The target was a Trm112 family protein from unclassified Gammaproteobacteria. Its site comprised a helix and neighbouring loops, and the binder was an antibody Fv.

Target sequence: MSIENSFLEYICCPITKQPLDFVSKELLSKINHSINKSKISRKDGRSIDYSLTNALITKDKTIIYPVYDDFPILIEDYAILMEQIK

Starting design: VH: EVQLVESGAEVKKPGASVKVSCKASGYTFTSYLIHWVRQAPGQRLEWMGWIDPFDGETKYSQKFQDRVTITRDTSASTAYMELSSLRSEDTAIYYCARGPSYNPVITTEDERNNFGYWGQGTLVTVSS VL: QSALTQPASVSGSPGQSITISCTGTSSNIGGSRSISWFQQHPGKAPKLMLYDVSKRPSGVSSRFSGSKSGNTASLTISGLQAEDEADYYCSSKDSNNEWVFGGGTKLTVL

Co-folded model of the target and the binder:
Amino acid sequence: MSIENSFLEYICCPITKQPLDFVSKELLSKINHSINKSKISRKDGRSIDYSLTNALITKDKTIIYPVYDDFPILIEDYAILMEQIK
Amino acid sequence: EVQLVESGAEVKKPGASVKVSCKASGYTFTSYLIHWVRQAPGQRLEWMGWIDPFDGETKYSQKFQDRVTITRDTSASTAYMELSSLRSEDTAIYYCARGPSYNPVITTEDERNNFGYWGQGTLVTVSS
Amino acid sequence: QSALTQPASVSGSPGQSITISCTGTSSNIGGSRSISWFQQHPGKAPKLMLYDVSKRPSGVSSRFSGSKSGNTASLTISGLQAEDEADYYCSSKDSNNEWVFGGGTKLTVL
């Protein structure tokens, strides 16, 4: 099951209320590279320890939410701050 | 096919060092982390650390960080683990194992796992 | 820190299902999705049977399944066969981003 783009119209960032879009393929690769080396933490401080198949990002490109098995995790504690990704 | 081939068995005295090699073939060496894991006779597996062969970055287990050095030679597609100040309790089989790919977005599930491919193991015996 | 706790042995008859438990803490099993299971026959390197709790590598039989609840991960083997007789180890990533392993479980097929 995959998330359709029309679904994005019904969701927003739980912190900032901004619209969300899918991360680019390039950005997803950077996120997963950092995850593999244990360099990414969730907003609640827990390390992310397995690769994402997709992710959502705020319009201002500052906050990322993981998508696991086509389920977006739109919970503040799971937020990934863009500043962690080099 | 993916293969990790380790160097031969070693016999060492207490206080010495040992360096085990792990030659990779059948895949792009610099695209995957390499783990080192040991298993003393009849005991559980112990994780020692990993290396990213692309840039040489390492992470070591807190237990071993003062004595282990993991390196690689990208031109030889080979990782190395060196353990210094050997003691009798360091007698074990030392394994290398492949970690996840640097480029996971479009890869199969097999490219995302840790420990999916293992070397055959290198027995290191530390005895006086 | 604490090693992961597994039963020392389990047994079953051909065709039965068995479950091997792996208990840790909130700082490893409870807080990690990087949970793996390994099969090891005598004199052989470990073989990855499951990763990320329940995912099977290519070539691993669907008779092997995994789950986790709280601080306990489980490996279930259905339709036991003689070749399933081996040692089984669990592993988890911990809060220090290190890998910890269970003490192993000897599976006997009677």
């Amino acid at each position: 099951m995959s998330i359709e783009n029309s679904f994005l119209e019904y969701i927003c960032c739980p912190i900032t209320k901004q619209p969300l879009d899918f991360v680019s393929k390039e950005l997803l690769s950077k996120i997963n590279h950092s995850i593999n080396k244990s360099k990414i933490s969730r907003k609640d401080g827990r390390s992310i320890d397995y690769s994402l198949t997709n992710a959502l990002i705020t319009k201002d490109k500052t906050i990322i939410y993981p998508v696991y098995d086509d389920f977006p995790i739109l919970i503040e504690d799971y937020a990934i701050l863009m500043e962690q990704i080099k | 096919e993916v293969q990790l081939v380790e160097s031969g068995a070693e016999v060492k005295k207490p206080g010495a060092s040992v360096k085990v090699s792990c030659k990779a073939s059948g895949y792009t060496f610099t695209s995957y982390l390499i783990h080192w894991v040991r298993q003393a006779p009849g005991q559980r597996l112990e994780w020692m650390g990993w290396i990213d062969p692309f840039d040489g970055e390492t992470k070591y287990s807190q237990k071993f960080q003062d004595r282990v050095t993991i390196t690689r030679d990208t031109s030889a597609s080979t990782a190395y683990m060196e353990l210094s100040s050997l003691r009798s309790e360091d007698t074990a089989i030392y394994y290398c194992a492949r970690g996840p790919s640097y480029n996971p977005v479009i890869t199969t599930e097999d490219e995302r796992n840790n420990f999916g491919y293992w070397g055959q193991g290198t027995l290191v015996t530390v005895s006086s | 820190q604490s090693a992961l706790t597994q039963p020392a042995s389990v047994s079953g008859s051909p065709g039965q299902s068995i479950t091997i438990s792996c208990t840790g803490t909130s700082s490893n099993i409870g807080g990690s999705r990087s949970i793996s299971w390994f099969q090891q026959h005598p004199g052989k390197a470990p073989k990855l049977m499951l990763y990320d709790v329940s995912k099977r590598p290519s070539g691993v039989s669907s008779r092997f399944s995994g789950s986790k609840s709280g601080n306990t991960a489980s490996l279930t083997i259905s339709g036991l066969q003689a070749e399933d007789e081996a040692d089984y180890y669990c592993s988890s990533k911990d809060s220090n981003n290190e890998w910890v392993f269970g003490g192993g479980t000897k599976l006997t097929v009677l």

All structures and binding outcomes described here were computed, and none was measured. Binder residues carry HC (heavy chain) or LC (light chain) and are numbered sequentially along each chain; residues without a prefix belong to the target.

At the start, HC D52, HC D55 and HC E57 formed salt bridges with target K37, while HC W50 lay against it. HC CDR3 met H33 and N36 on the helix, and the light chain gathered mainly around D49 and Y50.

## Candidate 1

HC P100->N + LC N97->K was predicted to bind more loosely than the starting design, which remained the working design. HC P100 had rested against N36, and LC N97 had contacted S38 and hydrogen-bonded to S47. No reliable pose emerged, so the new contacts were unknown. Losing proline's rigidity or placing a lysine near K39 may have contributed.

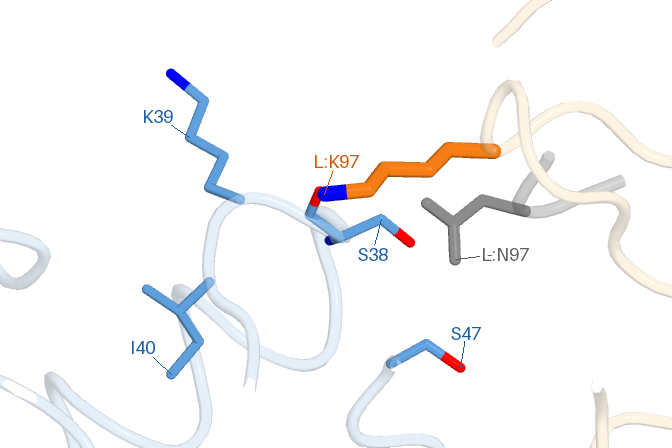
LC N97->K is shown near target S38, K39 and S47, with the old side chain gray, the new one orange and target residues blue. Here and below, any dashes link polar atoms that lie close in one sampled model; a bond that most other predictions lack is treated as absent in the text.

## Candidate 2

Following HC E57->N + LC N97->Y, the modelled complex was less stable, and the pair was dropped. The binder could not be placed with confidence. Neutral asparagine could not reproduce the salt bridges from HC E57 to K37 and K39, and tyrosine may have been too bulky beside S38 and S47.

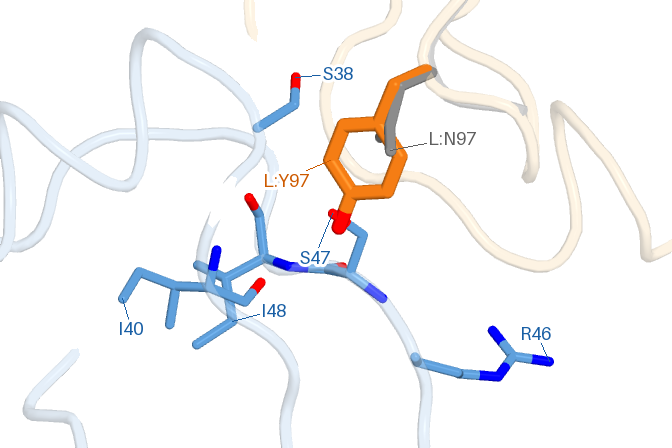
LC N97->Y is overlaid on the earlier pose beside target S38, R46 and S47.

## Candidate 3

Variant HC S101->Q + HC Y102->V + HC V105->Y + LC K93->R had far higher predicted affinity and became the working design. LC R93 kept the hydrogen bond to S38 and turned simple contact with D49 into a salt bridge, plausibly because arginine's broad charged group could reach both. HC Q101 retained the backbone hydrogen bond to N36. HC V102 exchanged tyrosine's packing on H33 for a backbone hydrogen bond there and contact with K37. HC Y105 made no lasting contact where valine had grazed S29.

The pose shifted: LC R33 also paired with D49, and HC T107 met K25 and E26. HC E57 stopped packing against K37, and LC G31 and LC S32 lost hydrogen bonds. No single mutation could be credited.

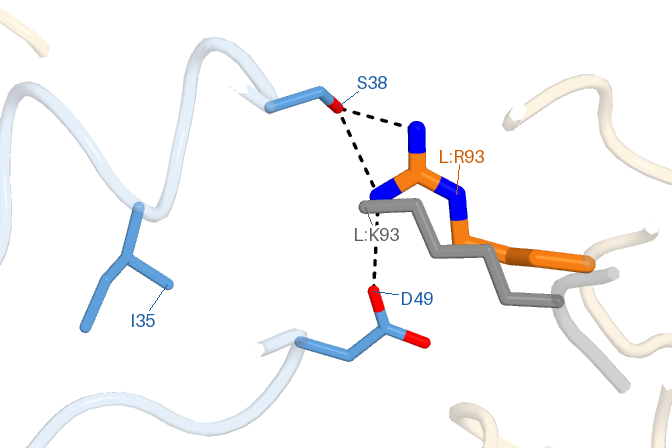
LC K93->R is shown with target I35, S38 and D49.

## Candidate 4

HC P104->R + LC V53->L was expected to loosen binding and was not kept. HC P104 had lain against H33, whereas arginine only brushed S29, and LC L53 lost valine's faint contact with Y50. In a shifted pose, LC R33 traded its D49 salt bridge for packing against Y50 and Y68, and HC T107 left K25 and E26. These losses probably outweighed the gains.

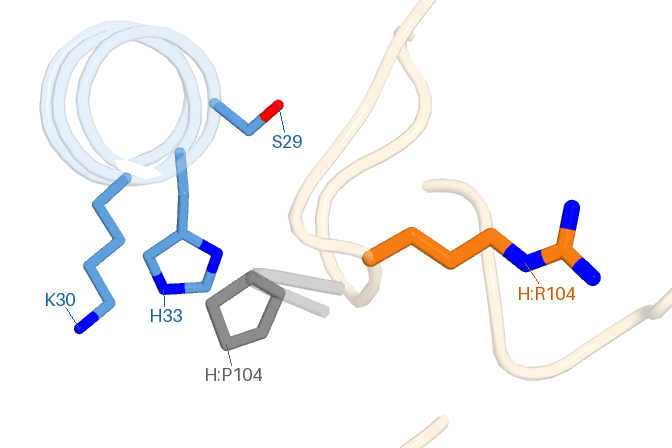
HC P104->R is shown with target S29, K30 and H33.

## Candidate 5

Following HC P104->Q + LC Y51->Q, the computed complex was more stable, and both mutations were carried forward. HC Q104 replaced proline's packing with a backbone hydrogen bond to H33. HC Y105 settled against K25 and S29, while HC I106 lost a hydrogen bond and HC T107 its packing. Removing proline may have let the loop fit the helix better, although arginine there had not helped candidate 4. Framework position LC 51 lacked stable contact before and after, but an indirect effect remained possible.

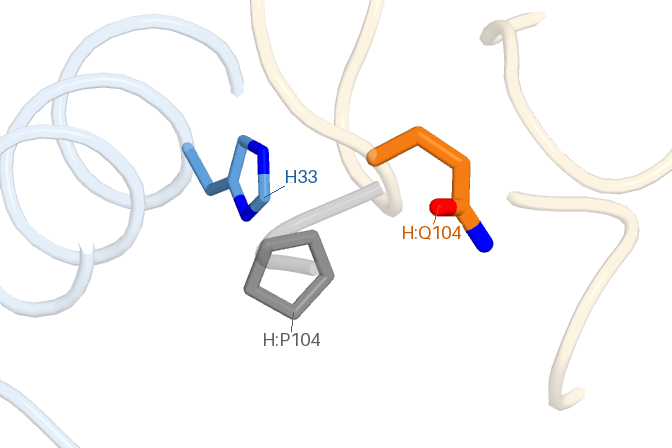
HC P104->Q is shown beside target H33, with the old binder overlaid on the new pose.

## Candidate 6

Variant HC I106->V + HC E109->G had lower predicted affinity and was set aside. HC I106 had grazed N32 and N36, and valine grazed S29 instead; HC 109 held no persistent contact in either form. The contacts did not explain the decline.

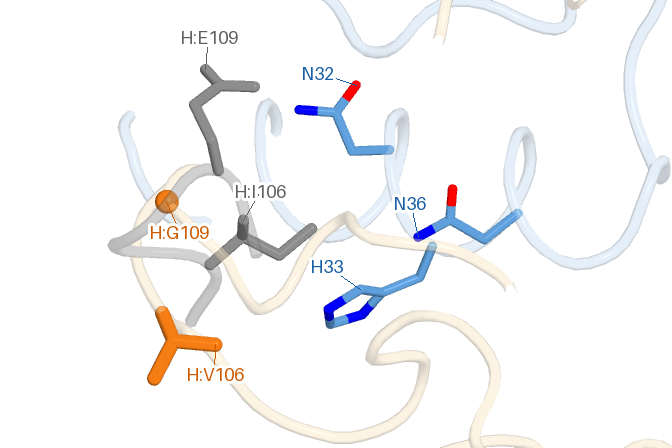
HC I106->V + HC E109->G is shown with target N32, H33 and N36.

## Candidate 7

HC Q104->I + LC S34->H was predicted to bind far more loosely and was discarded. HC Q104 had made a backbone hydrogen bond to H33, and LC S34 had made one to D49 while sitting against it. With no dependable pose, crowding of D49 by the larger histidine was only a possible cause.

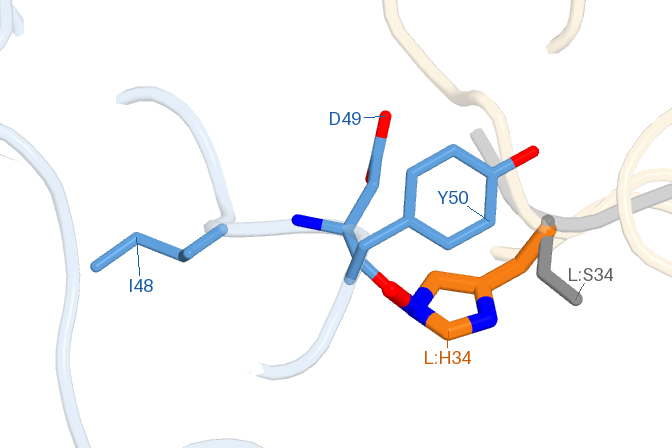
LC S34->H is shown with target I48, D49 and Y50.

## Candidate 8

Following HC Y105->R + LC G31->T + LC D52->S + LC V53->I, the modelled complex was about equally stable, and the working design stood. HC R105 kept tyrosine's contact with K25 and paired with E26, but brought its positive charge close to that of K25. LC T31 newly brushed R46, LC S52 still lay against Y50, and LC I53 lost a faint touch there. Both salt bridges to D49 disappeared, while HC I106 gained helix contacts and LC S32 hydrogen-bonded to D49. Gains and losses apparently cancelled.

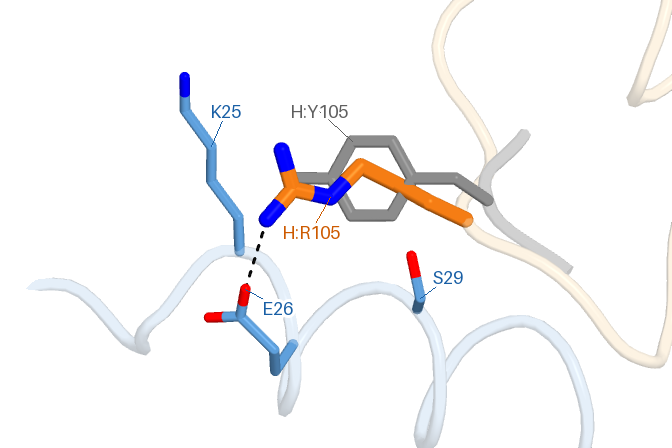
HC Y105->R is shown with target K25, E26 and S29.

## Candidate 9

Variant HC Y32->F + HC F115->K had higher computed affinity and became the working design. HC F32 just reached H33, where tyrosine had made no stable contact, and HC 115 had no lasting contact before or after.

The benefit therefore probably came through the accompanying shift in pose. HC S31 gained a backbone hydrogen bond to H33, and HC L33 packed against H33 and N36. In exchange, HC P100 lost its packing on N36, and HC Q101 and HC V102 lost backbone hydrogen bonds to the helix. Neither mutation was tested alone.

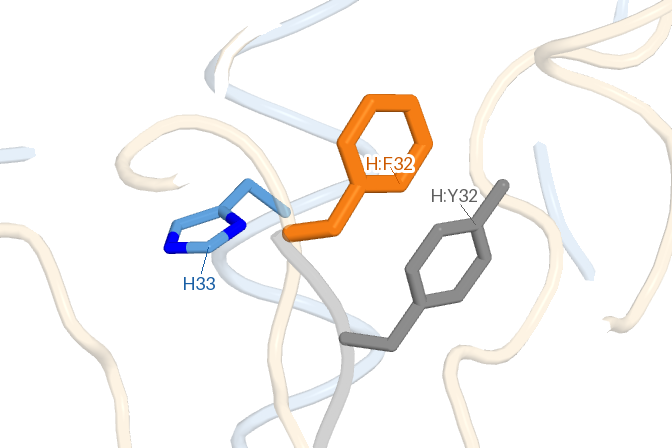
HC Y32->F is shown beside target H33.

## Candidate 10

HC F32->V + LC D52->N was expected to weaken binding and was not retained. Direct contacts were unchanged: HC V32 still grazed H33, and LC N52 still met Y50 and hydrogen-bonded to the S51 backbone. However, HC Q101 lost its packing and hydrogen bond with H33, suggesting that the aromatic ring at HC 32 might have supported it.

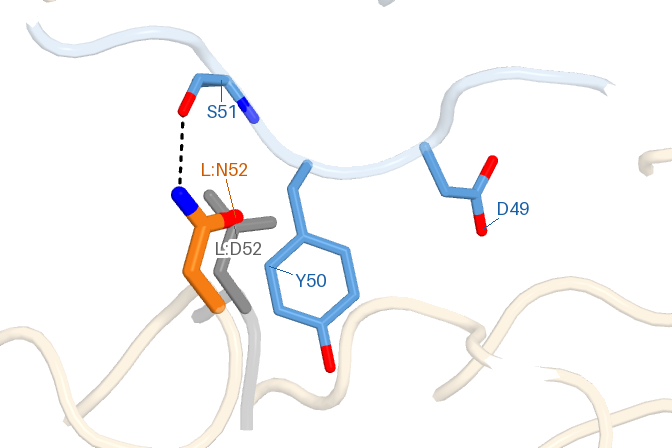
LC D52->N is shown with target D49, Y50 and S51.

## Candidate 11

Following HC L33->Y + HC P100->T, the predicted complex was far less stable, and the pair was rejected. HC L33 had nestled against H33, N36 and K37, whereas HC P100 had only skimmed N36. The variant had no trustworthy pose. Tyrosine may have overfilled leucine's space, or losing proline may have reshaped HC CDR3.

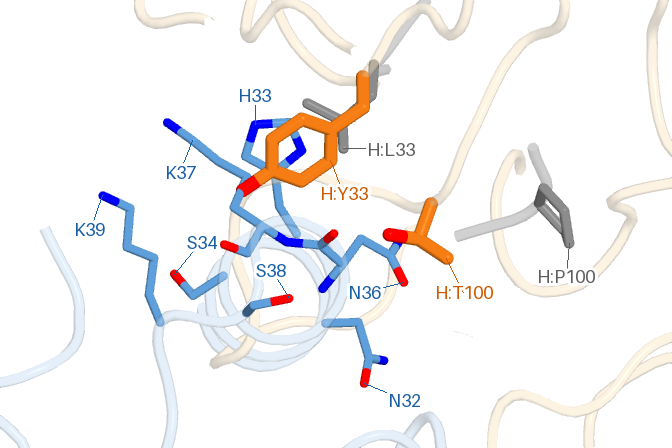
HC L33->Y + HC P100->T is overlaid on the earlier pose near target H33, N36 and K37.

## Candidate 12

Variant HC P53->T + HC Q101->S + LC Q51->Y + LC K55->I had far lower modelled affinity and was dropped. HC Q101 had packed against N32 and H33 and hydrogen-bonded to H33; the shorter serine held neither. Uncharged LC I55 lost lysine's salt bridge to D69. LC Y51 gave up a faint contact with S51, and HC 53 remained without stable contact. The pose moved, and HC S31 and HC L33 also lost contacts with H33, as did HC D110 with K25. The losses at H33 and the broken salt bridges plausibly acted together.

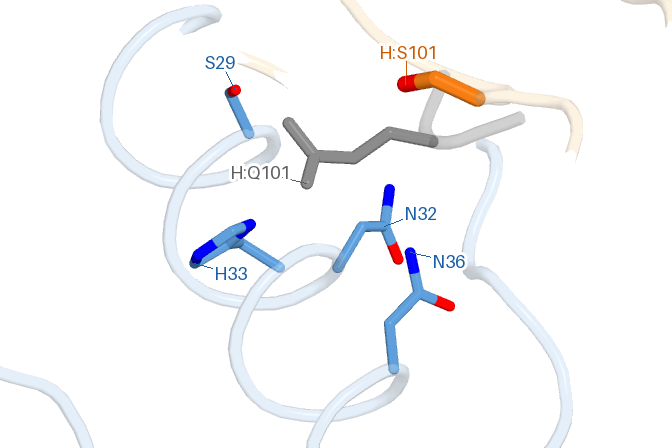
HC Q101->S is shown with target S29, N32, H33 and N36.

## Candidate 13

HC D52->E + LC S32->I was predicted to bind far more loosely, leaving the working design unchanged. HC E52 preserved the packing and salt bridge with K37 but lost aspartate's hydrogen bond to H33. LC I32 exchanged a hydrogen bond to the S47 backbone for packing against Y50 and Y68. The salt bridges from HC D55 to K37 and HC D110 to K25 broke, as did the hydrogen bond from HC S31 to H33. The added hydrophobic contact apparently could not offset a disturbed polar network.

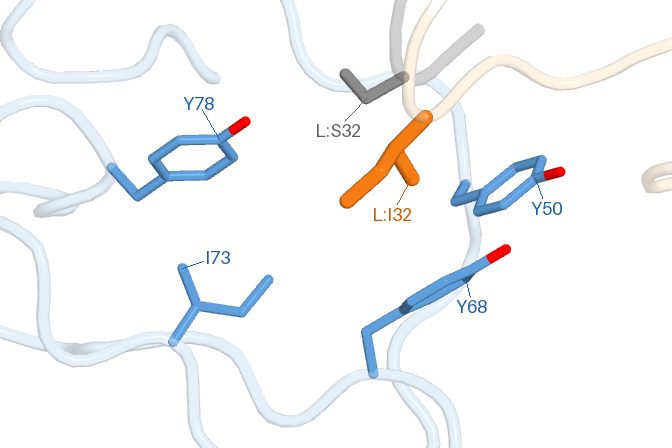
LC S32->I is shown near target Y50 and Y68, with the old binder overlaid on the new pose.

## Candidate 14

Following HC F32->Y + HC E57->P + LC S34->R + LC V53->W, the computed complex was far less stable, and none was kept. No pose was convincing. Proline removed the charge that had paired with K37 and K39, and tyrosine replaced the phenylalanine that had grazed H33. Arginine and tryptophan may have crowded D49 and Y50, where the compact LC S34 and LC V53 had fitted.

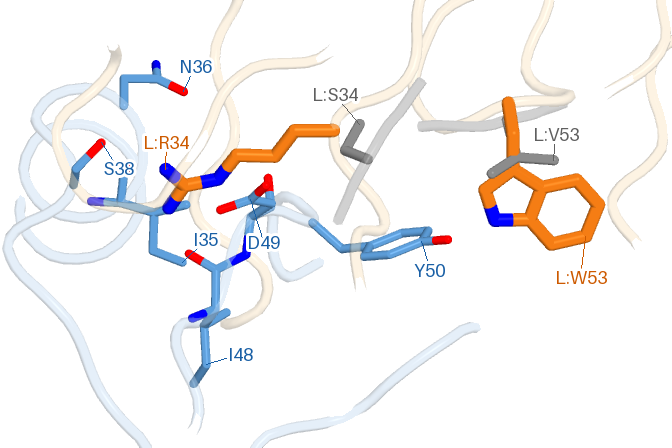
LC S34->R + LC V53->W is overlaid on the earlier pose near target I48, D49 and Y50.

## Candidate 15

Variant LC V53->L + LC R93->L had far lower predicted affinity and was discarded. LC V53 had rested on Y50, and LC R93 had paired with D49 and hydrogen-bonded to S38 and the I35 backbone. The new pose was uncertain, but a leucine side chain could supply none of those polar bonds. That was a likely cause, although LC V53->L had also featured in the decline of candidate 4.

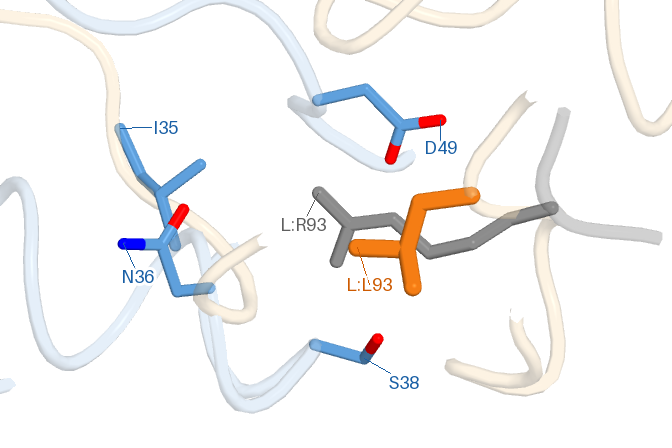
LC R93->L is overlaid on the earlier pose near target I35, S38 and D49.

## Candidate 16

HC S31->D + LC V53->Y was expected to bind less tightly and was not adopted. HC D31 preserved the backbone hydrogen bond to H33, whereas LC Y53 lost valine's packing against Y50. The larger ring may have fitted poorly, though a cost from the added charge could not be excluded.

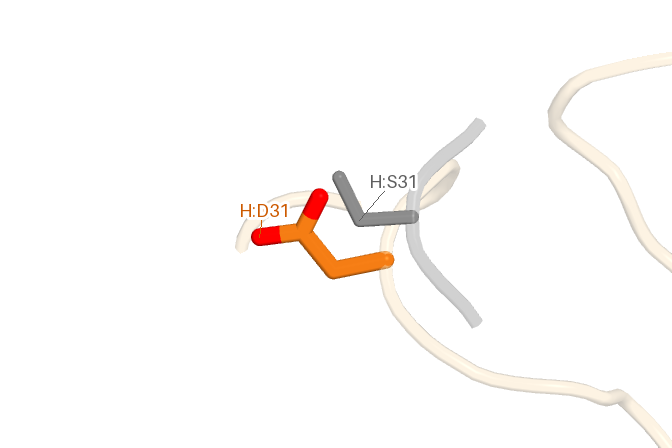
HC S31->D is shown with no target residue close enough to be drawn.

## The resulting design

Candidate 9 was the best overall and was predicted to bind far better than the start. It carried HC Y32->F + HC S101->Q + HC Y102->V + HC P104->Q + HC V105->Y + HC F115->K + LC Y51->Q + LC K93->R.

Final design: VH: EVQLVESGAEVKKPGASVKVSCKASGYTFTSFLIHWVRQAPGQRLEWMGWIDPFDGETKYSQKFQDRVTITRDTSASTAYMELSSLRSEDTAIYYCARGPQVNQYITTEDERNNKGYWGQGTLVTVSS VL: QSALTQPASVSGSPGQSITISCTGTSSNIGGSRSISWFQQHPGKAPKLMLQDVSKRPSGVSSRFSGSKSGNTASLTISGLQAEDEADYYCSSRDSNNEWVFGGGTKLTVL

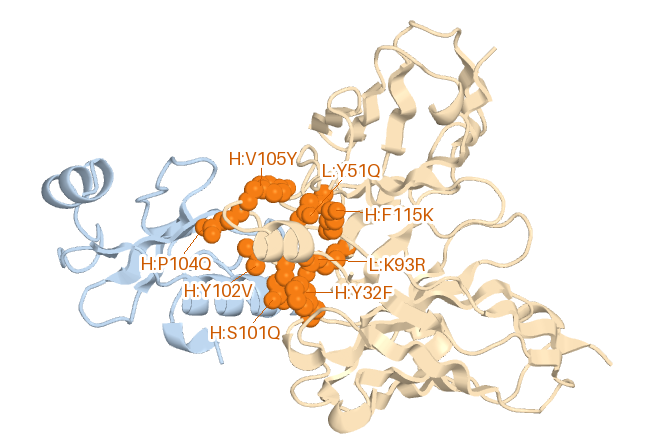
The whole final complex is shown with the target pale blue, the binder pale orange and side chains that differ from the start as orange spheres.

At the helix, the predictions favored acidic side chains around K37 and nearby K39 (HC D52, HC D55 and HC E57), packing from HC L33 and HC W50, and a long polar HC Q101 reaching H33. At the loops, they favored LC R93 spanning S38 and D49, LC R33 beside D49, small polar residues at LC 32 and LC 34, and compact LC V53 against Y50. HC D110 and LC K55 added salt bridges to K25 and D69.

The predictions disfavored designs that removed these charges, lengthened HC D52, replaced HC P100, or added bulk at HC 33, LC 32, LC 34 or LC 97. Larger residues at LC 53 never accompanied a gain. Because mutations always came in groups, each preference remained an inference.